The target was an ABM domain-containing protein from Bacillales.

Target sequence: MIIIHAFLKVEPIHRNEFLEQAKKVTMPSQEEEGNISYQFFEDPEQPNEFVFIEKWKDQAAITYHEQTSHFKTFVSNVPGLLREPLHVELFEAAARQ

Starting antibody Fv, numbered sequentially along each chain: VH: EVQLVQSGAEVKKPGSSVKVSCKASGGTFRNYIFSWVRQAPGQGLEWMGGILLILGTINYAQKFQGRVTITADESTSTAYMELSSLRSEDTAVYYCARRLWYLYDEEIWGQGTLVTVSS VL: NFMLTQPHSVSESPGKTVTISCTRSSGSIADGFVYWYQQRPGSAPTTVIYRDDSRASGVPDRFSGSIDSSSNSASLTISGLKTEDEADYYCQSTGSSSTTLVFGGGTKLTVL

Predicted starting complex, target first:
């Protein structure tokens, strides 16, 4: 299992457009066979600071995701809405039983 | 500011190997795709392969499969390309380039490393 | 598994507009992101366009990129052409994996 955290700091003037783009990418990403989960959250103490928390079965699932139209739409429209470049963390993990 | 600084020019004999380094500054090294591209005199750009440490992904162009080895060292922020069994047609400028994984930002290029293969 | 085809050369006068094409042989041009590089003689390439239509840092707004799914191609358009724009221009598309790149053959732009 691969976990991705994508951190986005959104310009306040672009908040509503960002939320629309984030919602648009979420459900199609959740429908991909290789997706375990895909959600985004906002920091309640830091308005307009968001994280996507993504769980993927393997690297092949992530490679497929990067080629989807919903991913390409997101990466074309979102960078201009941010105060600074997106920061990404990746972890290889197994769930405890 | 982001920079890629490559190792200096090299003169090699046929049958030997060359290892070119590419030191990166700025950003989180493991989050970038590093690509190796060569250009023979008067020719176009030719992709050799690429590496992305965060995924553990390495891919090579079929033409170079078995002769090229691409590695990276996160502790020194340096990517490497080694080409073995050198021939005279391997005389070229070797470039490294990088872009951020996941967001497909602009590609940043190193200055190039001239490798001359002659007897 | 695909090729990108560019014209070998194009020329135009200062102040005019030139368009350089980049045609994908199989699959859709929209399946990958297109990059455009400028290379002056004796220099390393520099990015002018990334992600199909985004200008790189410091690139004038007279440079623009586009894709066209009907012709399965990408285009680099340079308006208000200047003599300093004389260079080789390469298109590149992302391949079937995160690290795979496909380059076009390059186009020599001459400003007369």
């Amino acid at each position: 299992m691969i976990i991705i955290h994508a951190f986005l700091k959104v310009e306040p003037i672009h908040r509503n457009e960002f939320l629309e783009q984030a919602k648009k990418v979420t459900m199609p990403s959740q429908e991909e066979e290789g997706n375990i989960s895909y959600q985004f959250f906002e920091d309640p103490e830091q308005p307009n600071e968001f994280v996507f928390i993504e769980k993927w079965k393997d690297q092949a699932a992530i490679t497929y995701h990067e080629q989807t139209s919903h991913f390409k739409t997101f990466v074309s429209n979102v960078p201009g809405l941010l105060r600074e470049p997106l920061h990404v963390e990746l972890f290889e993990a197994a769930a405890r039983q | 500011e982001v920079q890629l600084v490559q190792s200096g020019a090299e003169v090699k004999k046929p049958g030997s190997s060359v290892k070119v380094s590419c030191k990166a500054s700025g950003g989180t090294f493991r989050n970038y795709i590093f690509s190796w591209v060569r250009q023979a005199p008067g020719q176009g750009l030719e992709w050799m392969g690429g590496i992305l440490l965060i995924l553990g992904t390495i891919n090579y162009a079929q033409k170079f499969q078995g002769r090229v080895t691409i590695t990276a060292d996160e502790s020194t922020s340096t990517a490497y390309m080694e080409l073995s069994s050198l021939r005279s047609e391997d005389t070229a400028v070797y470039y490294c380039a990088r872009r951020l994984w996941y967001l497909y930002d602009e590609e940043i290029w190193g200055q190039g490393t001239l490798v001359t293969v002659s007897s | 598994n695909f090729m990108l085809t560019q014209p070998h050369s194009v020329s135009e006068s200062p102040g005019k507009t030139v368009t350089i094409s980049c045609t994908r042989s199989s699959g859709s041009i929209a399946d990958g992101f297109v990059y455009w590089y400028q290379q002056r003689p004796g220099s390393a390439p520099t990015t002018v366009i990334y992600r199909d239509d985004s200008r790189a840092s410091g690139v004038p707004d007279r440079f623009s990129g586009s894709i066209d799914s009907s012709s399965n191609s990408a285009s680099l358009t340079i308006s208000g052409l200047k003599t300093e724009d004389e260079a080789d221009y390469y298109c590149q598309s992302t391949g079937s994996s995160s690290t795979t790149l496909v380059f076009g053959g390059g186009t020599k732009l001459t400003v007369l």

Binding was never measured; all structures and effects described here were predicted computationally.

Given light-chain A30D, the model expected binding to be essentially unaltered from the starting design, which remained the parent. This CDR-L1 residue formed a hydrogen bond to target K72 through its backbone, both before and after mutation. A backbone contact can tolerate different side chains, which probably explains why the added carboxylate mattered little.

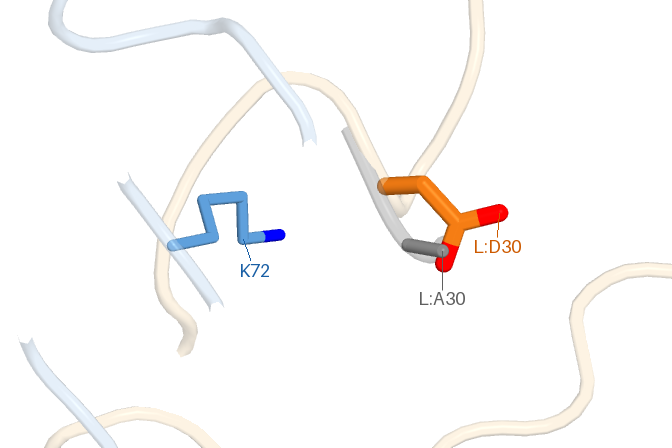
Light-chain A30D beside target K72, with the old side chain in gray, the new one in orange and the target residue in blue. The close-ups each come from a single predicted structure, whose polar contacts are dashed; the discussion ignores those that don't recur across predictions.

In the heavy-chain T28I mutant, interaction with the target was predicted to be largely unaffected. The CDR-H1 threonine only grazed target H87, whereas the larger, nonpolar isoleucine packed against it. The extra contact brought no evident benefit, and T28 was retained.

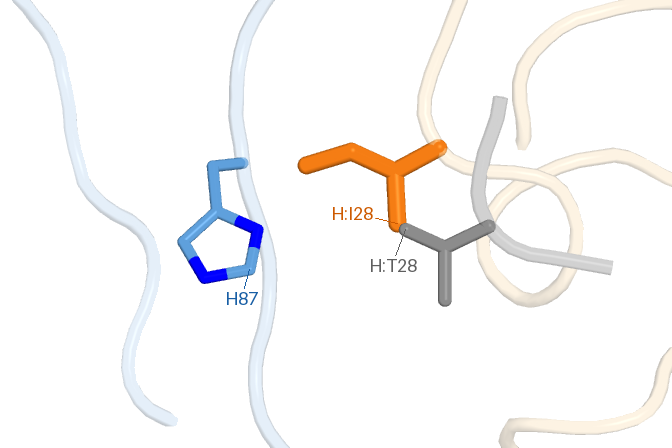
Heavy-chain T28I beside target H87.

For heavy-chain I54F, predicted affinity declined from that of the parent. In CDR-H2, isoleucine rested against target L90, and phenylalanine reached target I2 as well. However, the binding pose shifted, and three heavy-chain contacts disappeared: the hydrogen bonds from N31 to the target V88 backbone and from W101 to target E66, and the packing of L103 against target V75. The ring may have been too bulky for this site, and it was not kept.

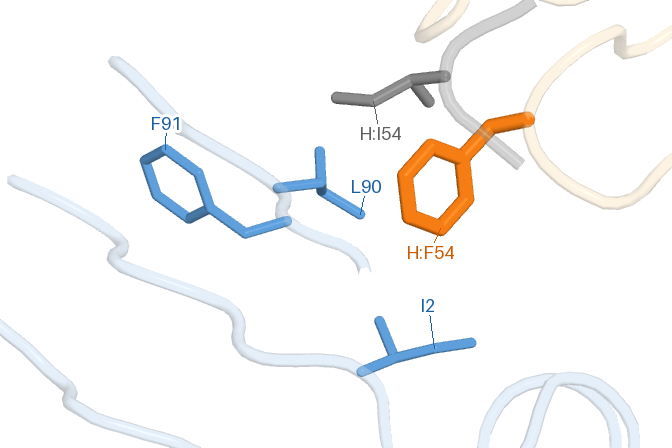
Heavy-chain I54F with target I2, L90 and F91.

According to the structural model, light-chain F33E decreased binding to the target. The CDR-L1 phenylalanine lay against K72 and V75 on a target helix, whereas glutamate scarcely reached K72. Although opposite in charge to that lysine, it formed no salt bridge and apparently could not replace the ring's nonpolar surface. Heavy-chain I54 gained contact with target V88, but the mutant was set aside.

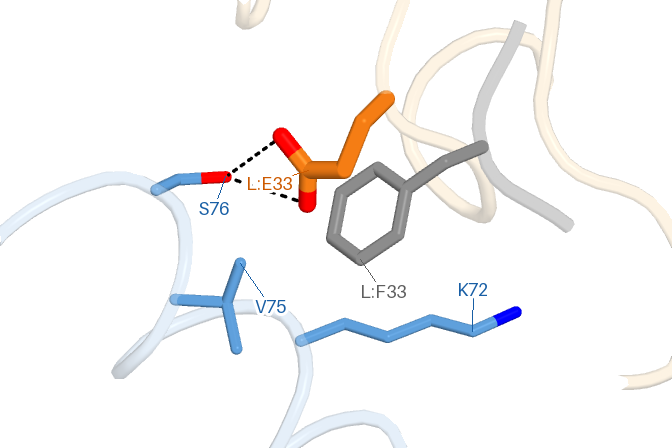
Light-chain F33E with target K72, V75 and S76.

Heavy-chain I54K, compared with the parent, gave weaker predicted binding. Lysine preserved the packing against target L90, extended it to E89 and hydrogen-bonded to the target V88 backbone. Meanwhile, heavy-chain N31 lost its own bond to that backbone, and heavy-chain L55 lost its backbone bond to target Q59. As with phenylalanine, a longer side chain seemed to gain contacts at its neighbours' expense, and I54 stayed.

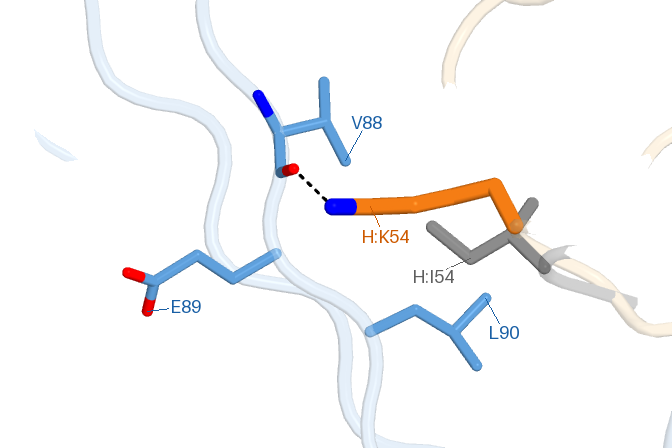
Heavy-chain I54K with target V88, E89 and L90.

Given light-chain D53S, the model expected improved binding, and this mutant became the parent. Neither aspartate nor serine made a persistent target contact from this CDR-L2 position. The mutation removed a negative charge, but the contacts did not explain the gain.

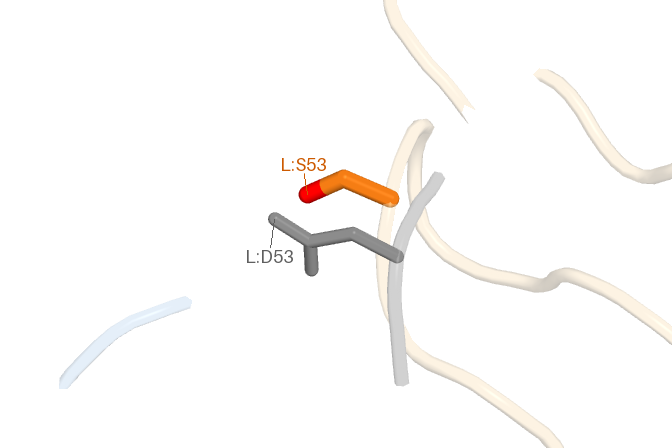
Light-chain D53S, with no target residue near enough to be shown.

With light-chain D31K, interaction with the target was predicted to be favoured, and the mutation was carried forward alongside D53S. In both parent and mutant, this CDR-L1 residue only brushed target Q67. Reversing the charge might have improved longer-range electrostatics, although no direct contact accounted for the result.

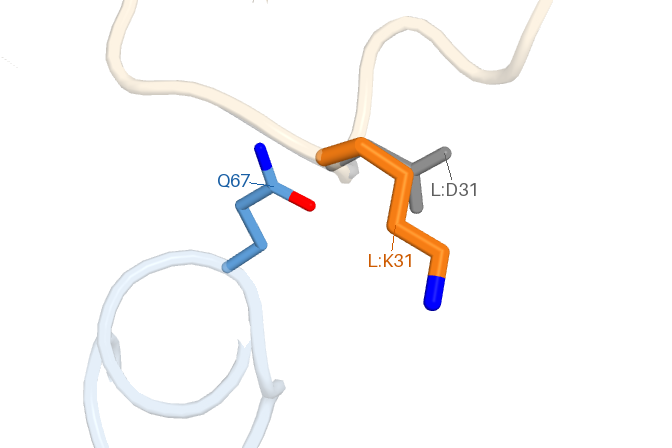
Light-chain D31K beside target Q67.

For light-chain S98Y, computed affinity fell below that of the parent. The CDR-L3 serine had hydrogen-bonded to target E66; tyrosine instead leaned against target T63. Elsewhere, heavy-chain T57 gained a hydrogen bond to target Q59, and heavy-chain L103 lost contact with target P79. Tyrosine probably held its hydroxyl too far out to reproduce the serine's bond, and S98 was retained.

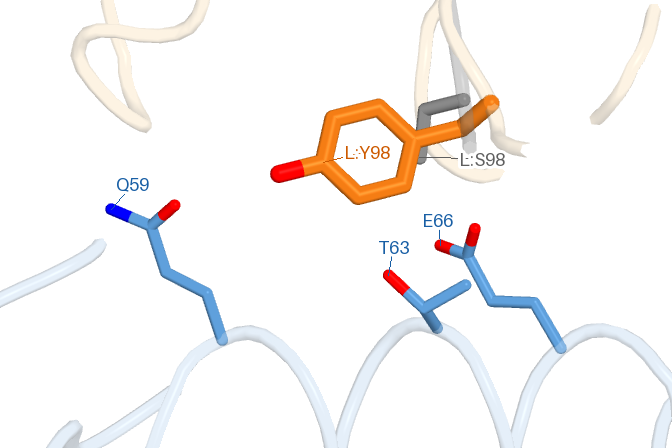
Light-chain S98Y with target Q59, T63 and E66.

According to the structural model, heavy-chain L55M increased binding to the target. In the parent, this CDR-H2 leucine offered only a backbone hydrogen bond to target Q59. Methionine kept that bond and also packed against target Q59, I62 and L90. Its flexible, unbranched side chain plausibly fitted between helix and strand better than leucine did. The mutation joined the two light-chain changes in the parent.

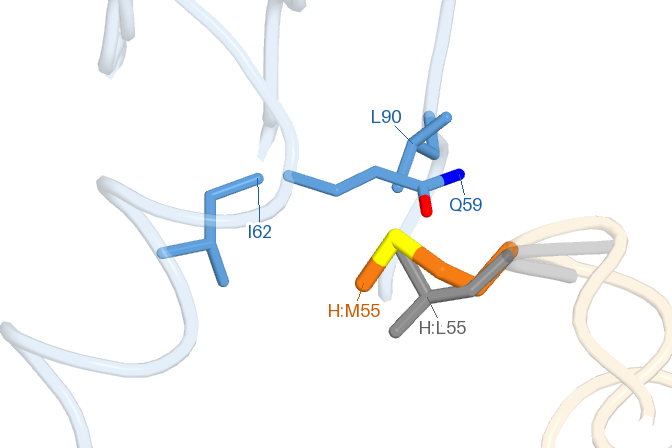
Heavy-chain L55M with target Q59, I62 and L90.

Light-chain D52N, set against this parent, gave far weaker predicted binding and was discarded. The CDR-L2 aspartate formed a salt bridge with target K72, whereas asparagine had no lasting target contact. A backbone hydrogen bond to K72 also passed from light-chain G32 to K31. Because asparagine is similar in size to aspartate but neutral, the result pointed to the negative charge as the important feature.

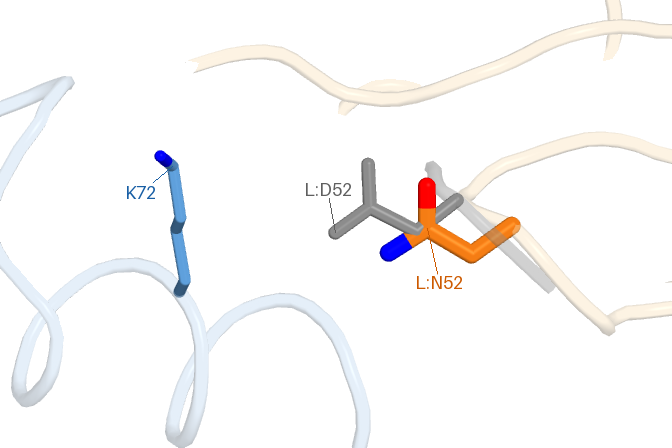
Light-chain D52N beside target K72.

Given heavy-chain Y104M, the model expected roughly unaltered binding, so the parent was kept. The CDR-H3 tyrosine hydrogen-bonded to target E66 and packed against E66 and F71. Methionine maintained none of these interactions, and heavy-chain W101 lost contact with target I4. The contacts gave no clear reason why these losses were tolerated.

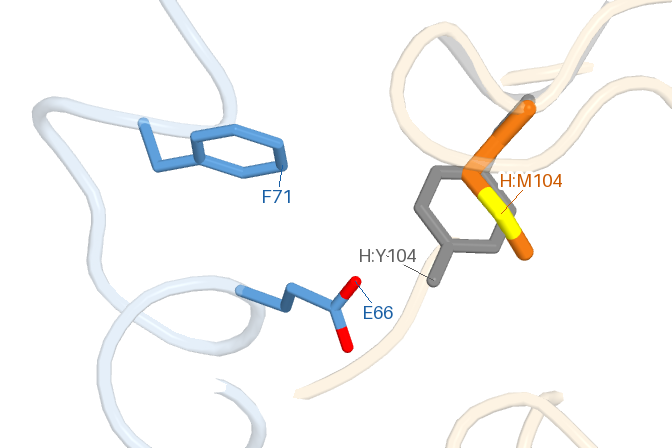
Heavy-chain Y104M with target E66 and F71.

In the light-chain R51G mutant, interaction with the target was predicted to be disfavoured. The CDR-L2 arginine hydrogen-bonded to the target V75 backbone and lay along V75 and S76; glycine made only marginal contact with S76. Heavy-chain contacts also rearranged, with gains at T28, N31 and I54 and losses at W101, Y102 and Y104. Arginine's reach and hydrogen-bond donors probably helped hold the light chain against the target helix, and R51 was retained.

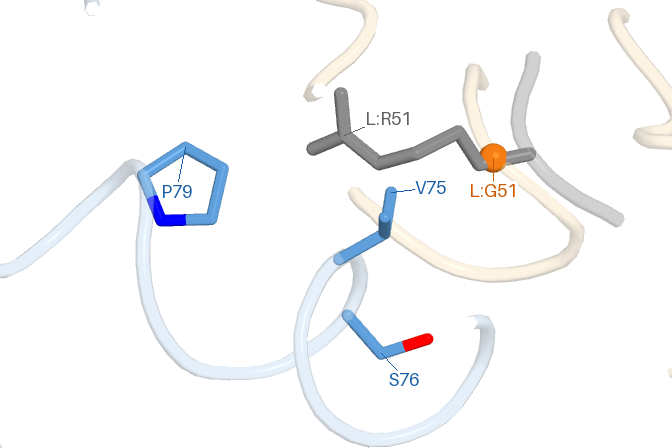
Light-chain R51G with target V75, S76 and P79.

For light-chain D52W, predicted affinity dropped far below that of the parent. Tryptophan packed against target K72 but could not form the aspartate's salt bridge, and the backbone bond to K72 again moved from light-chain G32 to K31. Two neutral replacements of very different size had thus fared poorly, supporting the inference that charge pairing mattered here. D52 stayed in place.

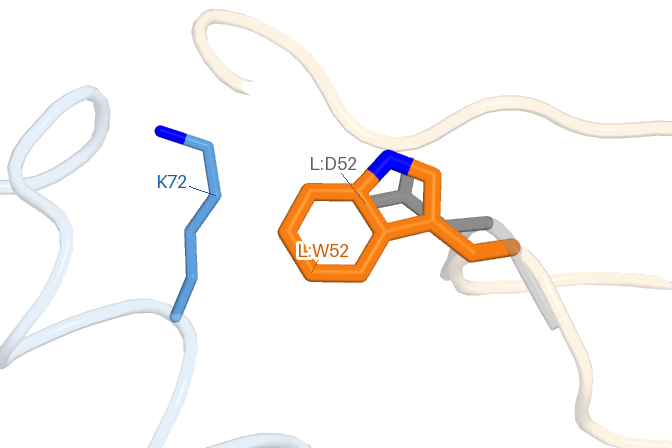
Light-chain D52W beside target K72.

According to the structural model, light-chain F33Y reduced binding, and it was not adopted. Tyrosine preserved the packing against target K72 and V75 and added a hydrogen bond to the target E66 backbone. Among several heavy-chain changes, L103 gained contact with target F74 while Y104 lost contact with target F71. Accommodating the polar hydroxyl may have cost more than its bond returned, although the contacts did not establish a cause.

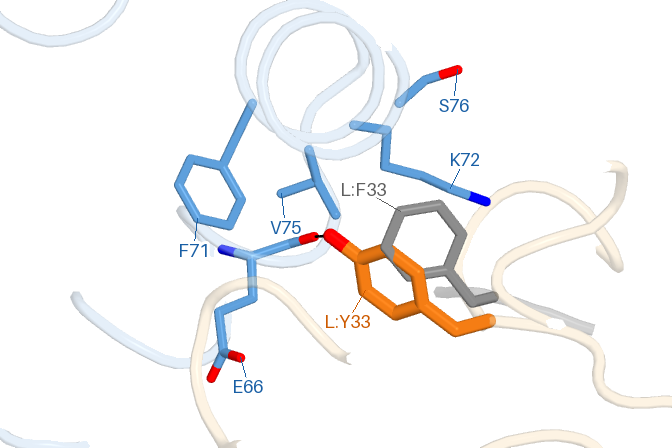
Light-chain F33Y with target E66, F71, K72, V75 and S76.

Light-chain A30S and the parent were about equivalent in predicted binding, and alanine was kept. Serine preserved the backbone hydrogen bond to target K72, as aspartate had. This again suggested that the position acted mainly through its backbone.

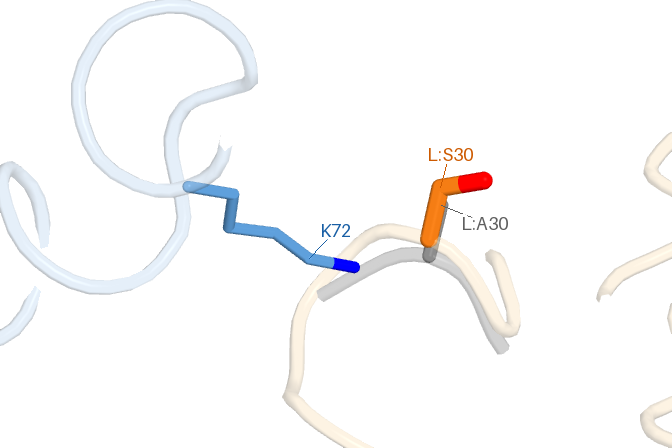
Light-chain A30S beside target K72.

Given light-chain F33W, the model expected little change in binding, and the parent stood. Like phenylalanine, tryptophan covered target K72 and V75, suggesting that its broad aromatic face could serve the same role. Heavy-chain I54 and L103 gained contacts, while heavy-chain W101 parted from target I4 and L90, and heavy-chain Y102 from target V88. The I4 and V88 losses had also accompanied F33Y, so they were unlikely to explain that mutant's decline alone.

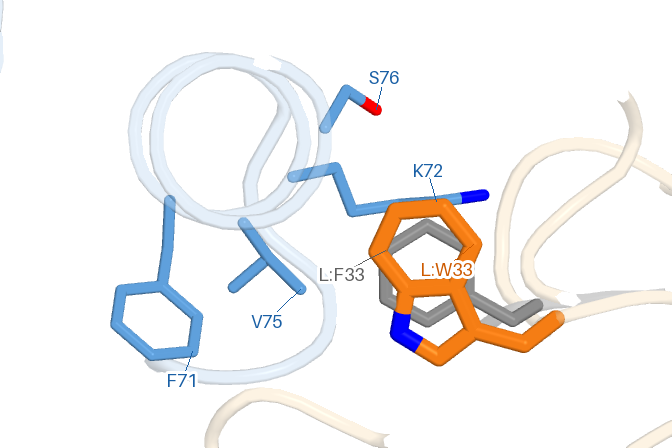
Light-chain F33W with target F71, K72, V75 and S76.

With light-chain F33V, interaction with the target was predicted to be strongly disfavoured, and the mutation was rejected. Valine gave up the ring's packing against target K72 and V75, keeping only a glancing contact with K72. Among other changes, heavy-chain Y104 lost its hydrogen bond to target E66. Hydrophobicity alone appeared insufficient at position 33, presumably because the short, branched side chain could not span the helix surface.

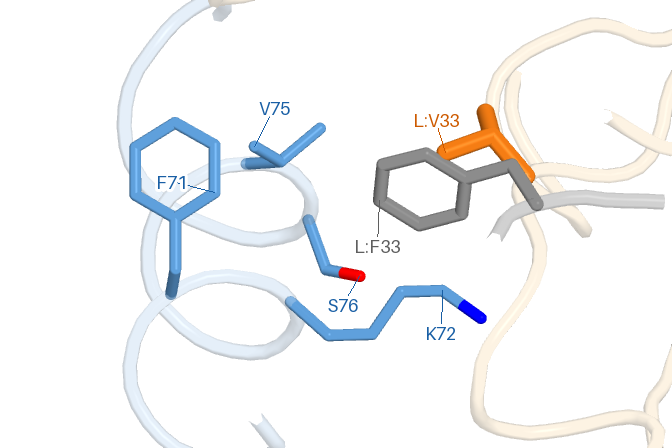
Light-chain F33V with target F71, K72, V75 and S76.

The best design overall combined light-chain D31K+D53S with heavy-chain L55M. Its predicted binding was far better than that of the starting design, and its interface was modelled with confidence.

Final sequence: VH: EVQLVQSGAEVKKPGSSVKVSCKASGGTFRNYIFSWVRQAPGQGLEWMGGILLIMGTINYAQKFQGRVTITADESTSTAYMELSSLRSEDTAVYYCARRLWYLYDEEIWGQGTLVTVSS VL: NFMLTQPHSVSESPGKTVTISCTRSSGSIAKGFVYWYQQRPGSAPTTVIYRDSSRASGVPDRFSGSIDSSSNSASLTISGLKTEDEADYYCQSTGSSSTTLVFGGGTKLTVL

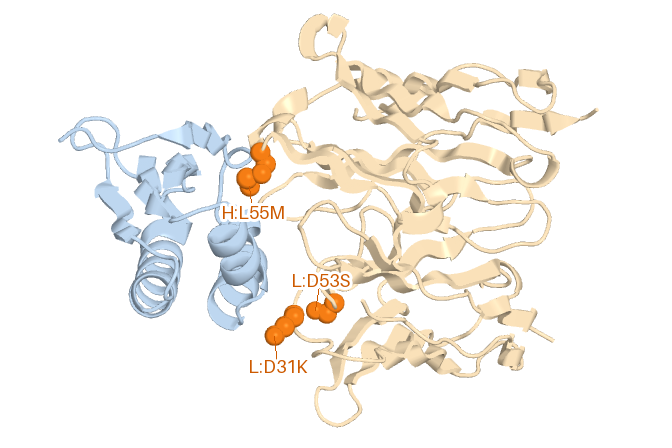
The final complex, with the target in pale blue, the antibody in pale orange and the side chains that differ from the start as orange spheres.

Taken together, the predictions favoured a largely hydrophobic interface supported by specific polar contacts. Heavy-chain W101, Y102 and L103 covered target I4, F71, V75, P79, L86, V88 and L90, with the two aromatics hydrogen-bonding to target E66 and E54, respectively; none of the three was tested by mutation. Near target L90, the model preferred a compact isoleucine at heavy-chain position 54 and a flexible methionine at 55.

Around target K72 and V75, the light chain fared best with a negative charge at 52, arginine at 51 and phenylalanine or tryptophan at 33. Light-chain K31 and S53 were also favoured, without a clear structural explanation, whereas light-chain position 30 and heavy-chain positions 28 and 104 tolerated the replacements tried.

The predictions argued against longer side chains at heavy-chain 54, tyrosine in place of serine at light-chain 98, glycine at light-chain 51, and glutamate or tyrosine at light-chain 33. They argued most strongly against removing the charge of light-chain D52 or shrinking light-chain F33 to a small aliphatic residue.